Substitutions in a minibinder against a tetratricopeptide repeat protein

The target is a tetratricopeptide repeat protein from Bacteroidota.

Target sequence: MTKLNLNPGDDQVLNNYAYFLSLEKRDLEKAREMAEKVVKKHPKNATYLDTYAWVLFQMGSYEEAFKYMDEALKHENEPSGVMLEHYGDILFHLGKISEAVTWWKKAEGSAEASDKLTQKIKDGKYHE

Starting binder: MSKLKFTIEELIEMLELIPEVREKGYDKSELLEMSKDELERAKEQGETNPFKIFKLLLDNLKQ

In silico complex, binder last:
């Protein structure tokens, strides 16, 4: 069996491309395959786990998204505003609205958070 | 720490994966200059979200 040579820069590019596709809601199965491949190579990398969870979220796989975001948070001492907001979004779609608002509030003030964050906190609903 | 910033090289590598950009036939020198221009514009406007910057760059290149 031929071992695949992995370039760390290539994995970052694949991850960023998968995340871009998830934000655009385009080619989601391709995004899922790329993000899964990167997570399998780097199973404790919080950034890659977050991307995979978000691709799954955009595909409507909220329980799996929750699983991988939980794993991401285990490996990140200071989660980014993006991760915090994503976790809130996932919790909301799992029906855990009070928890979602709590986590959305943790992302407040972050330059990385979406421009919908304030609205999510204000009315307790997901917005995109 | 998570999705910090794209290097200029990462922007170009991502652009080269986009079918619409490949169809236009830009060479790397053109992609480099357009990427630098968009990054400078983003800095002047206070835009720090790398995916918003990438989207704007992509929209310009697809014309």
């Amino acid at each position: 069996m031929t071992k695949l040579n992995l370039n760390p820069g290539d994995d970052q590019v694949l991850n960023n491309y998968a995340y871009f596709l998830s934000l655009e809601k385009r080619d989601l199965e391709k995004a899922r395959e790329m993000a899964e491949k990167v997570v399998k190579k780097h199973p404790k990398n919080a950034t890659y786990l977050d991307t995979y969870a978000w691709v799954l979220f955009q595909m409507g796989s909220y329980e799996e998204a929750f699983k991988y975001m939980d794993e991401a948070l285990k490996h990140e001492n200071e989660p980014s505003g993006v991760m915090l907001e994503h976790y809130g979004d996932i919790l909301f779609h799992l029906g855990k609205i009070s928890e979602a608002v709590t986590w959305w509030k943790k992302a407040e003030g972050s330059a990385e958070a979406s421009d919908k964050l304030t609205q999510k906190i204000k009315d307790g609903k997901y917005h995109e | 720490m998570s999705k910090l910033k794209f290097t200029i090289e990462e922007l170009i590598e991502m652009l080269e994966l986009i079918p619409e950009v490949r169809e236009k036939g830009y060479d790397k020198s053109e992609l480099l200059e357009m990427s630098k221009d968009e990054l400078e514009r983003a800095k002047e406007q206070g835009e720090t979200n790398p995916f918003k910057i990438f989207k704007l760059l992509l929209d310009n290149l697809k014309q």

All structures and outcomes here are computed rather than measured, with the effect of each change inferred from a prediction of the complex.

1. Q: What does S2K do, in the binder's opening loop? A: It leaves predicted stability about the same. Serine only grazes target S80, and lysine does no more. Binder K3 picks up a contact with target E112, to no evident benefit. The starting design remains the reference, the best so far against which each candidate is compared.

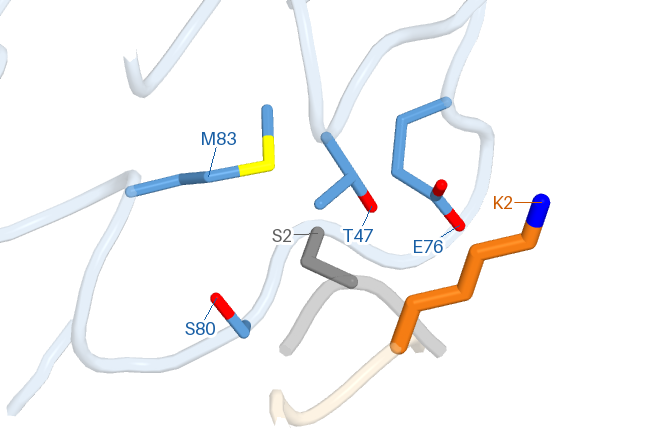
S2K beside target T47, E76, S80 and M83, with the old side chain gray, the new one orange and target residues blue. Throughout, dashed lines are the polar contacts of just the one model drawn; the description keeps to bonds found in a majority of the models.

2. Q: Further along that loop, what follows from adding a hydroxyl with F6Y? A: The substitution is predicted to destabilize the complex. Phenylalanine rests against target N16, while tyrosine finds no lasting contact. The extra bulk or polarity of the hydroxyl may keep the ring from settling there. F6 stays.

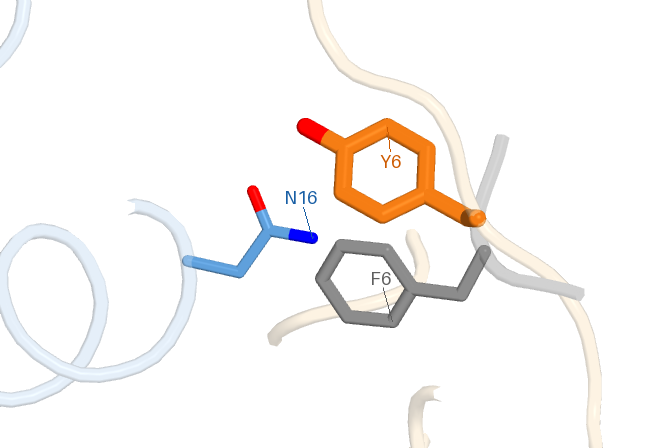
F6Y shown with target N16.

3. Q: How does M14R fare in the binder's first helix? A: Destabilization is predicted. Methionine packs against target N16, whereas arginine lies against target V13 and forms a salt bridge with target D10. The binder shifts, and although its L4 and L11 gain contacts, its E13, L17 and F51 lose theirs with target V13, Y17 and N16, respectively. The salt bridge apparently cannot repay the disturbed packing, and M14 is retained.

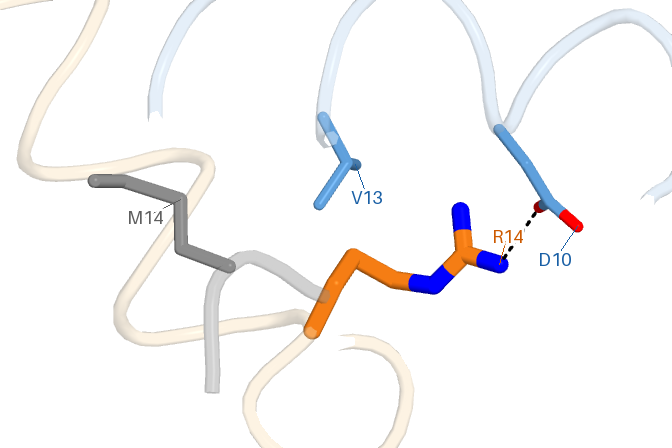
M14R with target D10 and V13, the old binder laid onto the new pose.

4. Q: What about I18H, in the loop after that helix? A: This candidate is predicted to stabilize the complex. Isoleucine simply packs against target Y17; histidine keeps that packing and adds a hydrogen bond to it. Binder M14 and F54 also come to touch the tyrosine, though binder K55 loses its packing against target E24. A ring with polar nitrogens plausibly suits tyrosine, which offers both a flat face and a hydroxyl. I18H enters the reference.

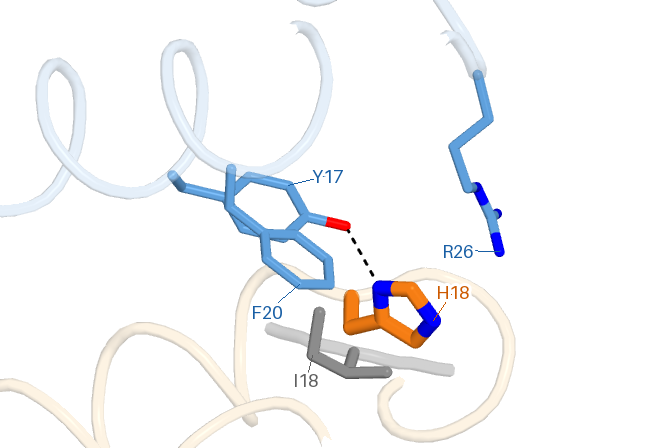
I18H among target Y17, F20 and R26.

5. Q: In the binder's fourth helix, what happens when F54M trades a ring for a flexible chain? A: Predicted stability hardly moves. Methionine covers target Y17 and F20 just as phenylalanine does, which suggests that hydrophobic bulk matters more here than aromaticity. With nothing gained, the reference keeps F54.

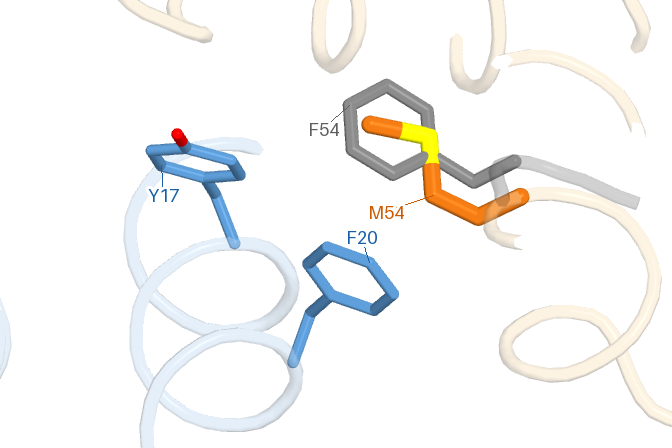
F54M next to target Y17 and F20.

6. Q: What does F51L do, one turn earlier in that helix? A: It is roughly neutral for the modelled complex. Phenylalanine lies across target Y19, F20 and L23. The smaller leucine no longer reaches L23 but still meets both aromatic residues, and that seems to suffice. F51 stays.

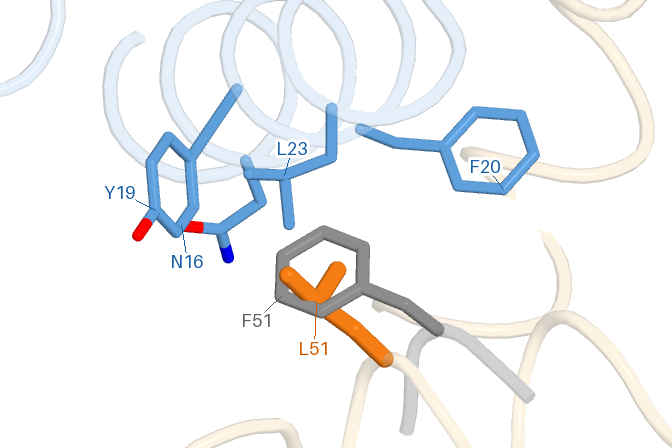
F51L with target N16, Y19, F20 and L23.

7. Q: What comes of reversing a charge in the first helix with E13K? A: The complex is predicted to become more stable. Glutamate holds its negative charge close to target D10, itself negative. Lysine turns that likely repulsion into a salt bridge while preserving the packing against target V13, and binder K55 regains its packing against target E24. Unlike the arginine at position 14, it reaches D10 without displacing the binder. E13K joins I18H in the reference.

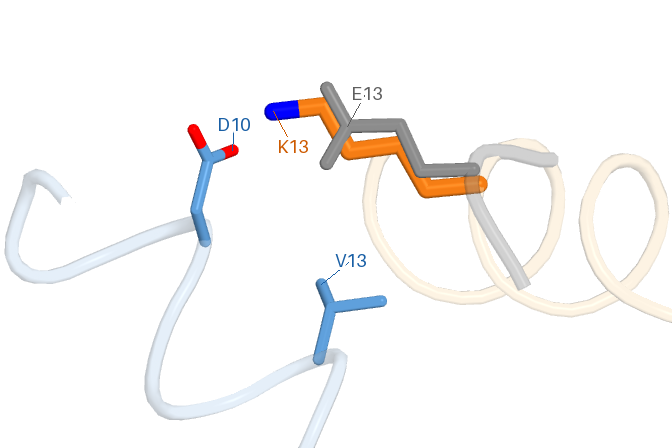
E13K beside target D10 and V13.

8. Q: How do S2H, L4H and E10N behave together? A: They make no appreciable difference to predicted stability. In the opening loop, binder position 2 exchanges packing against target E112 for a faint touch on target T47, and position 4 loses its marginal contacts with target Q12 and N16. In the first helix, N10 rests on target V13 as E10 does. These positions look tolerant, although opposing effects could cancel. None of the three is kept.

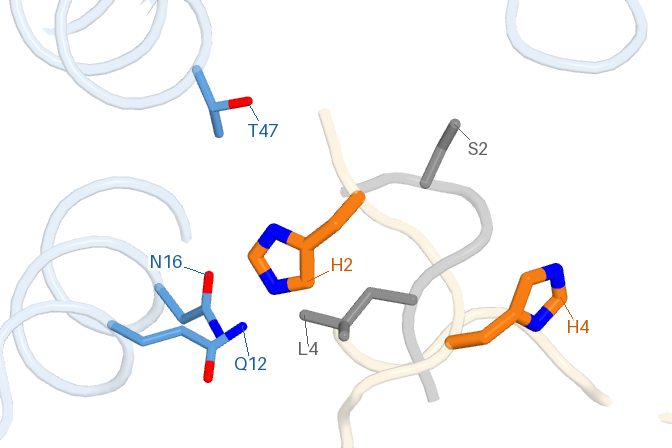
S2H and L4H with target Q12, N16 and T47, the old binder laid onto the new pose.

9. Q: What is the result of combining M1Q, F6D and L17K? A: A large destabilization is predicted, and the binder can no longer be placed reliably. In the reference, binder M1 has no stable contact, F6 packs against target N16, and L17, in the first helix, packs against target Y17. Putting charges at two hydrophobic contact positions is a plausible cause, but the blame cannot be assigned to any one substitution. The reference stands.

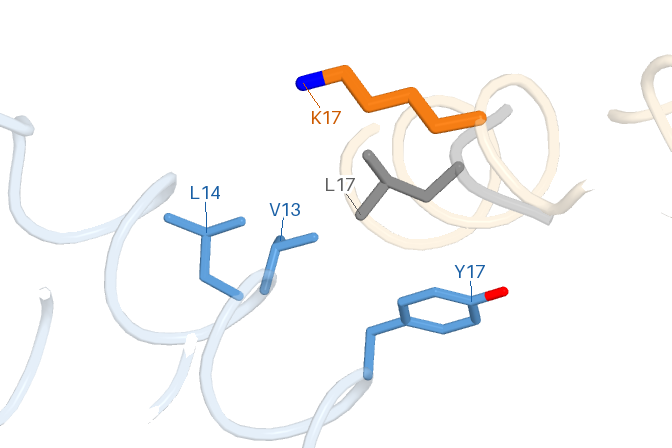
L17K with target V13, L14 and Y17, the variant laid onto the earlier design's pose.

10. Q: Back at binder position 14, what does M14L do? A: The predicted complex is about as stable as before. Leucine keeps methionine's contacts with target N16 and Y17 and adds target V13, which binder E10 stops touching. Set beside the arginine result, this suggests that the site prefers an uncharged, hydrophobic side chain of moderate size. The reference is unchanged.

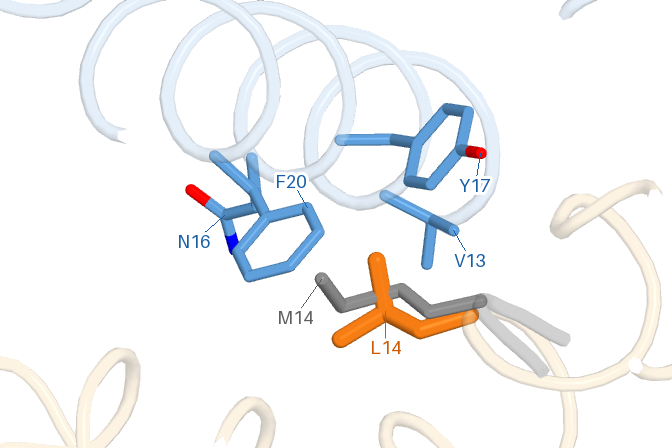
M14L among target V13, N16, Y17 and F20.

11. Q: What happens when L17F enlarges a hydrophobic side chain in the same helix? A: It is predicted to destabilize the complex severely. Leucine packs against target Y17, and phenylalanine extends to the target's L4, L6, V13 and L14 as well. Meanwhile, binder H18 loses its hydrogen bond to target Y17, and binder M14 its packing there. Binder E20 loses its salt bridge with target R26, and the like-charged binder K62 moves near that arginine. The ring seems to win its contacts at the expense of more valuable ones, so L17 stays.

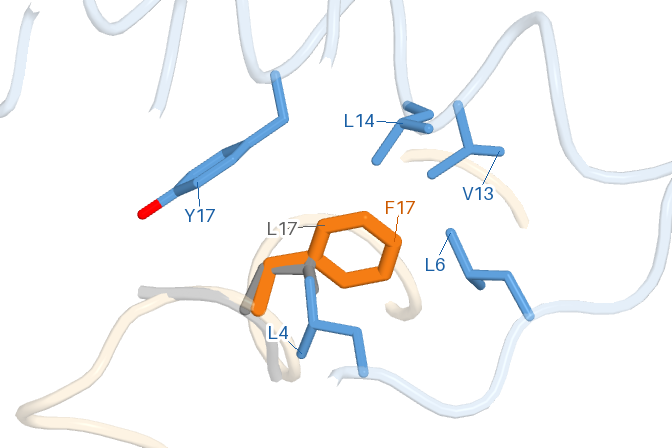
L17F with the target's L4, L6, V13, L14 and Y17.

12. Q: With K13 now in the binder, what is the effect of restoring isoleucine through H18I? A: The prediction is a sharp loss of stability. Isoleucine still packs against target Y17 but cannot make the hydrogen bond, and binder M14 and F54 lose touch with the tyrosine. New contacts from binder M1 to target V82 and binder K55 to target F20 do not compensate. This mirrors candidate 4 and suggests that histidine helps gather its neighbours around Y17. H18 is retained.

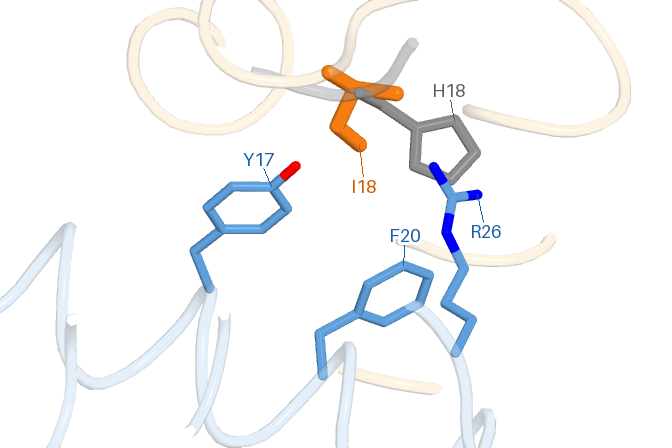
H18I beside target Y17, F20 and R26.

13. Q: What do F6Q, F54Y and L58F do as a group? A: Together they strongly destabilize the predicted complex. Glutamine only brushes target N16, where binder F6 packs. In the fourth helix, Y54 keeps target F20 but loses target Y17, while F58 meets F20 as leucine does. Binder H18 gains contact with F20 and gives up its hydrogen bond to Y17, which bonds to the backbone of binder L17 instead. The larger side chains may crowd this aromatic patch, but the loss at position 6 could matter too. All three are dropped.

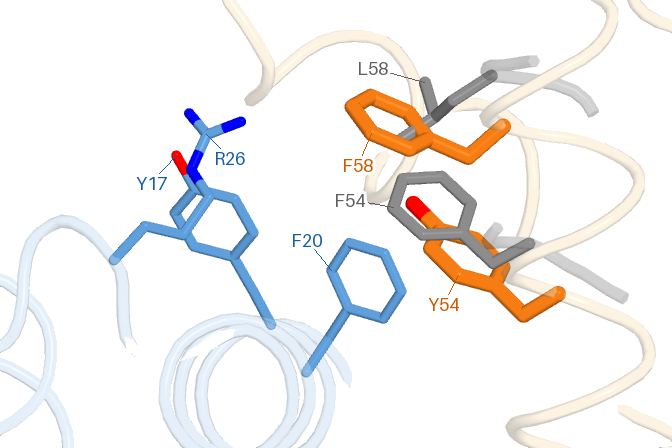
F54Y and L58F with target Y17, F20 and R26.

14. Q: How does the fourth helix respond to K55Y? A: This single substitution is predicted to destabilize the complex greatly, leaving no dependable binding position. Lysine lies against target E24 and forms a salt bridge with it. Tyrosine removes the positive charge and adds a rigid ring, and either could be responsible; without a reliable structure, the contacts cannot settle which. K55 stays.

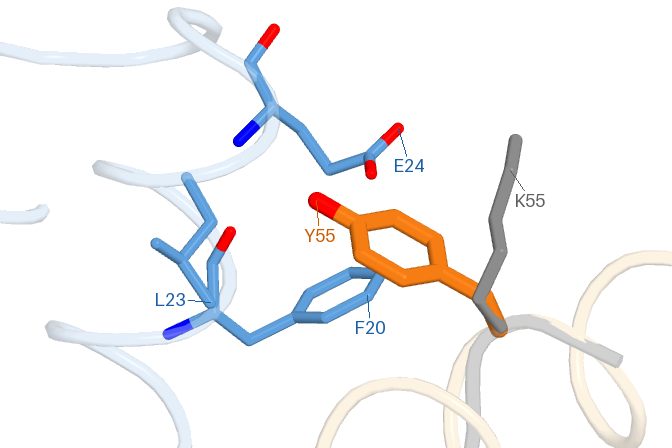
K55Y with target F20, L23 and E24, the variant laid onto the earlier design's pose.

15. Q: What if H18I is accompanied by P19L and E38L? A: Again the predicted destabilization is large, and the binder's placement is uncertain. In the reference, H18 hydrogen-bonds to target Y17, P19 in the second helix skims target Y17 and R26, and E38 in the third makes no consistent target contact. H18I alone is already very costly, so we learn only that the two leucines do not rescue it. Nothing is carried forward.

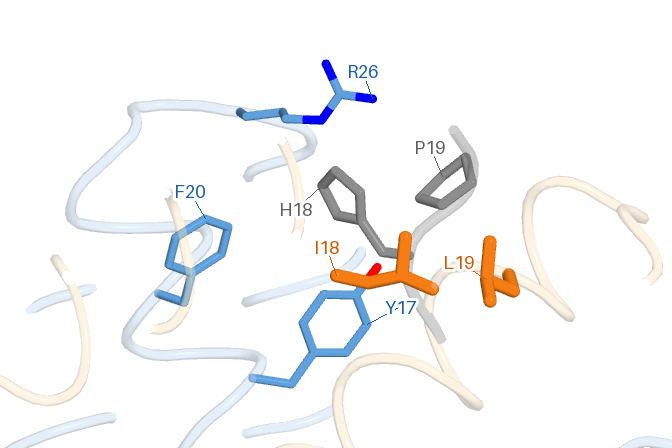
H18I and P19L near target Y17, F20 and R26.

16. Q: Returning to binder position 51, what does F51N do? A: Predicted stability falls. Phenylalanine in the current reference touches target N16, Y19, F20 and L23, while asparagine retains only Y19 and L23. Leucine, which is similar in size and tolerated, keeps F20. Nonpolar cover for that target ring therefore looks like the important feature, and F51 remains.

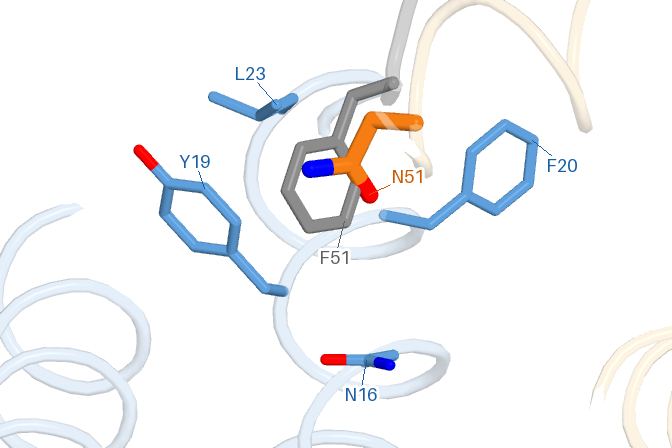
F51N among target N16, Y19, F20 and L23.

17. Q: What is the outcome of M1G, M14L and K62L together? A: The combination is predicted to stabilize the complex. Binder M1 has no persistent contact, whereas G1 makes backbone hydrogen bonds to target D50 and T51, perhaps because a residue without a side chain can approach more closely. Binder L14 again adds target V13 to N16 and Y17 as binder E10 lets go, and binder K55 gains packing against target F20. Position 62, in the fourth helix, has no steady target contact as either lysine or leucine. M14L alone is neutral, which points toward the other substitutions or a joint effect, but neither is tested singly. All three enter the reference.

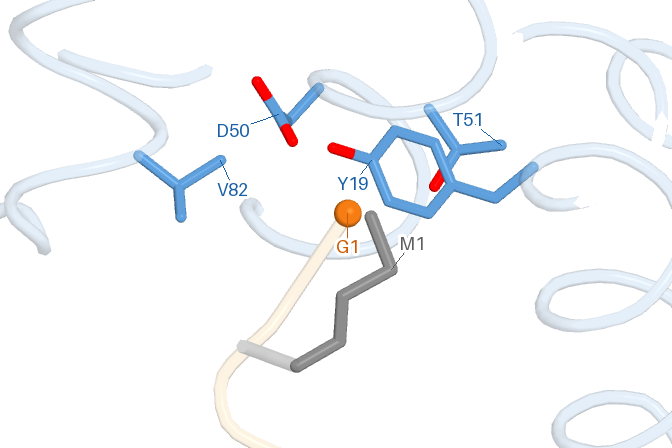
M1G with target Y19, D50, T51 and V82, the old binder laid onto the new pose.

Candidate 17 is the best design overall. It carries M1G, E13K, M14L, I18H and K62L, and is predicted to form a much more stable complex than the starting binder, with a confidently modelled interface.

Final binder: GSKLKFTIEELIKLLELHPEVREKGYDKSELLEMSKDELERAKEQGETNPFKIFKLLLDNLLQ

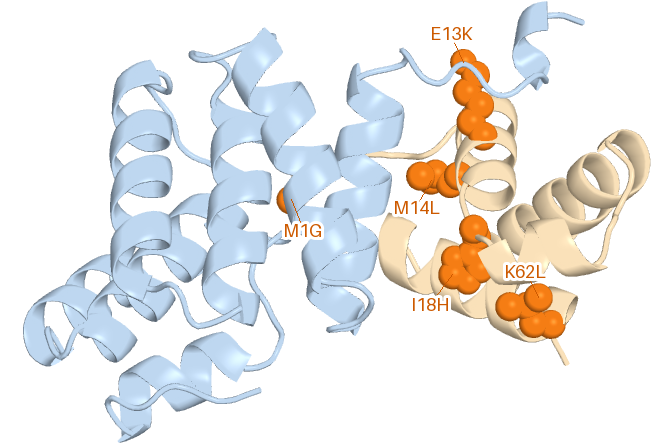
The whole final complex, with the target pale blue, the binder pale orange and side chains that differ from the start as orange spheres.

What, then, does this target want from a binder? The predictions favor close hydrophobic packing over the target's helical residues V13, N16, Y17, Y19, F20 and L23. On the binder, that means phenylalanine at 6, leucine or methionine at 14, leucine at 17, phenylalanine or leucine at 51, and phenylalanine or methionine at 54, with L58 also covering target F20. They favor histidine at binder position 18, where it both packs against and hydrogen-bonds to target Y17.

Around this patch, the predictions favor complementary charges: binder K13 for target D10 and binder K55 beside target E24. Binder E20 pairs with target R26, though it is never varied. Glycine at position 1 may add a backbone anchor, on evidence from a combined change only.

The predictions argue against an acid facing target D10, tyrosine at binder position 6 or 55, arginine at 14, phenylalanine at 17, isoleucine at 18 and asparagine at 51. Above all, they discourage adding a contact at the cost of the arrangement around target Y17.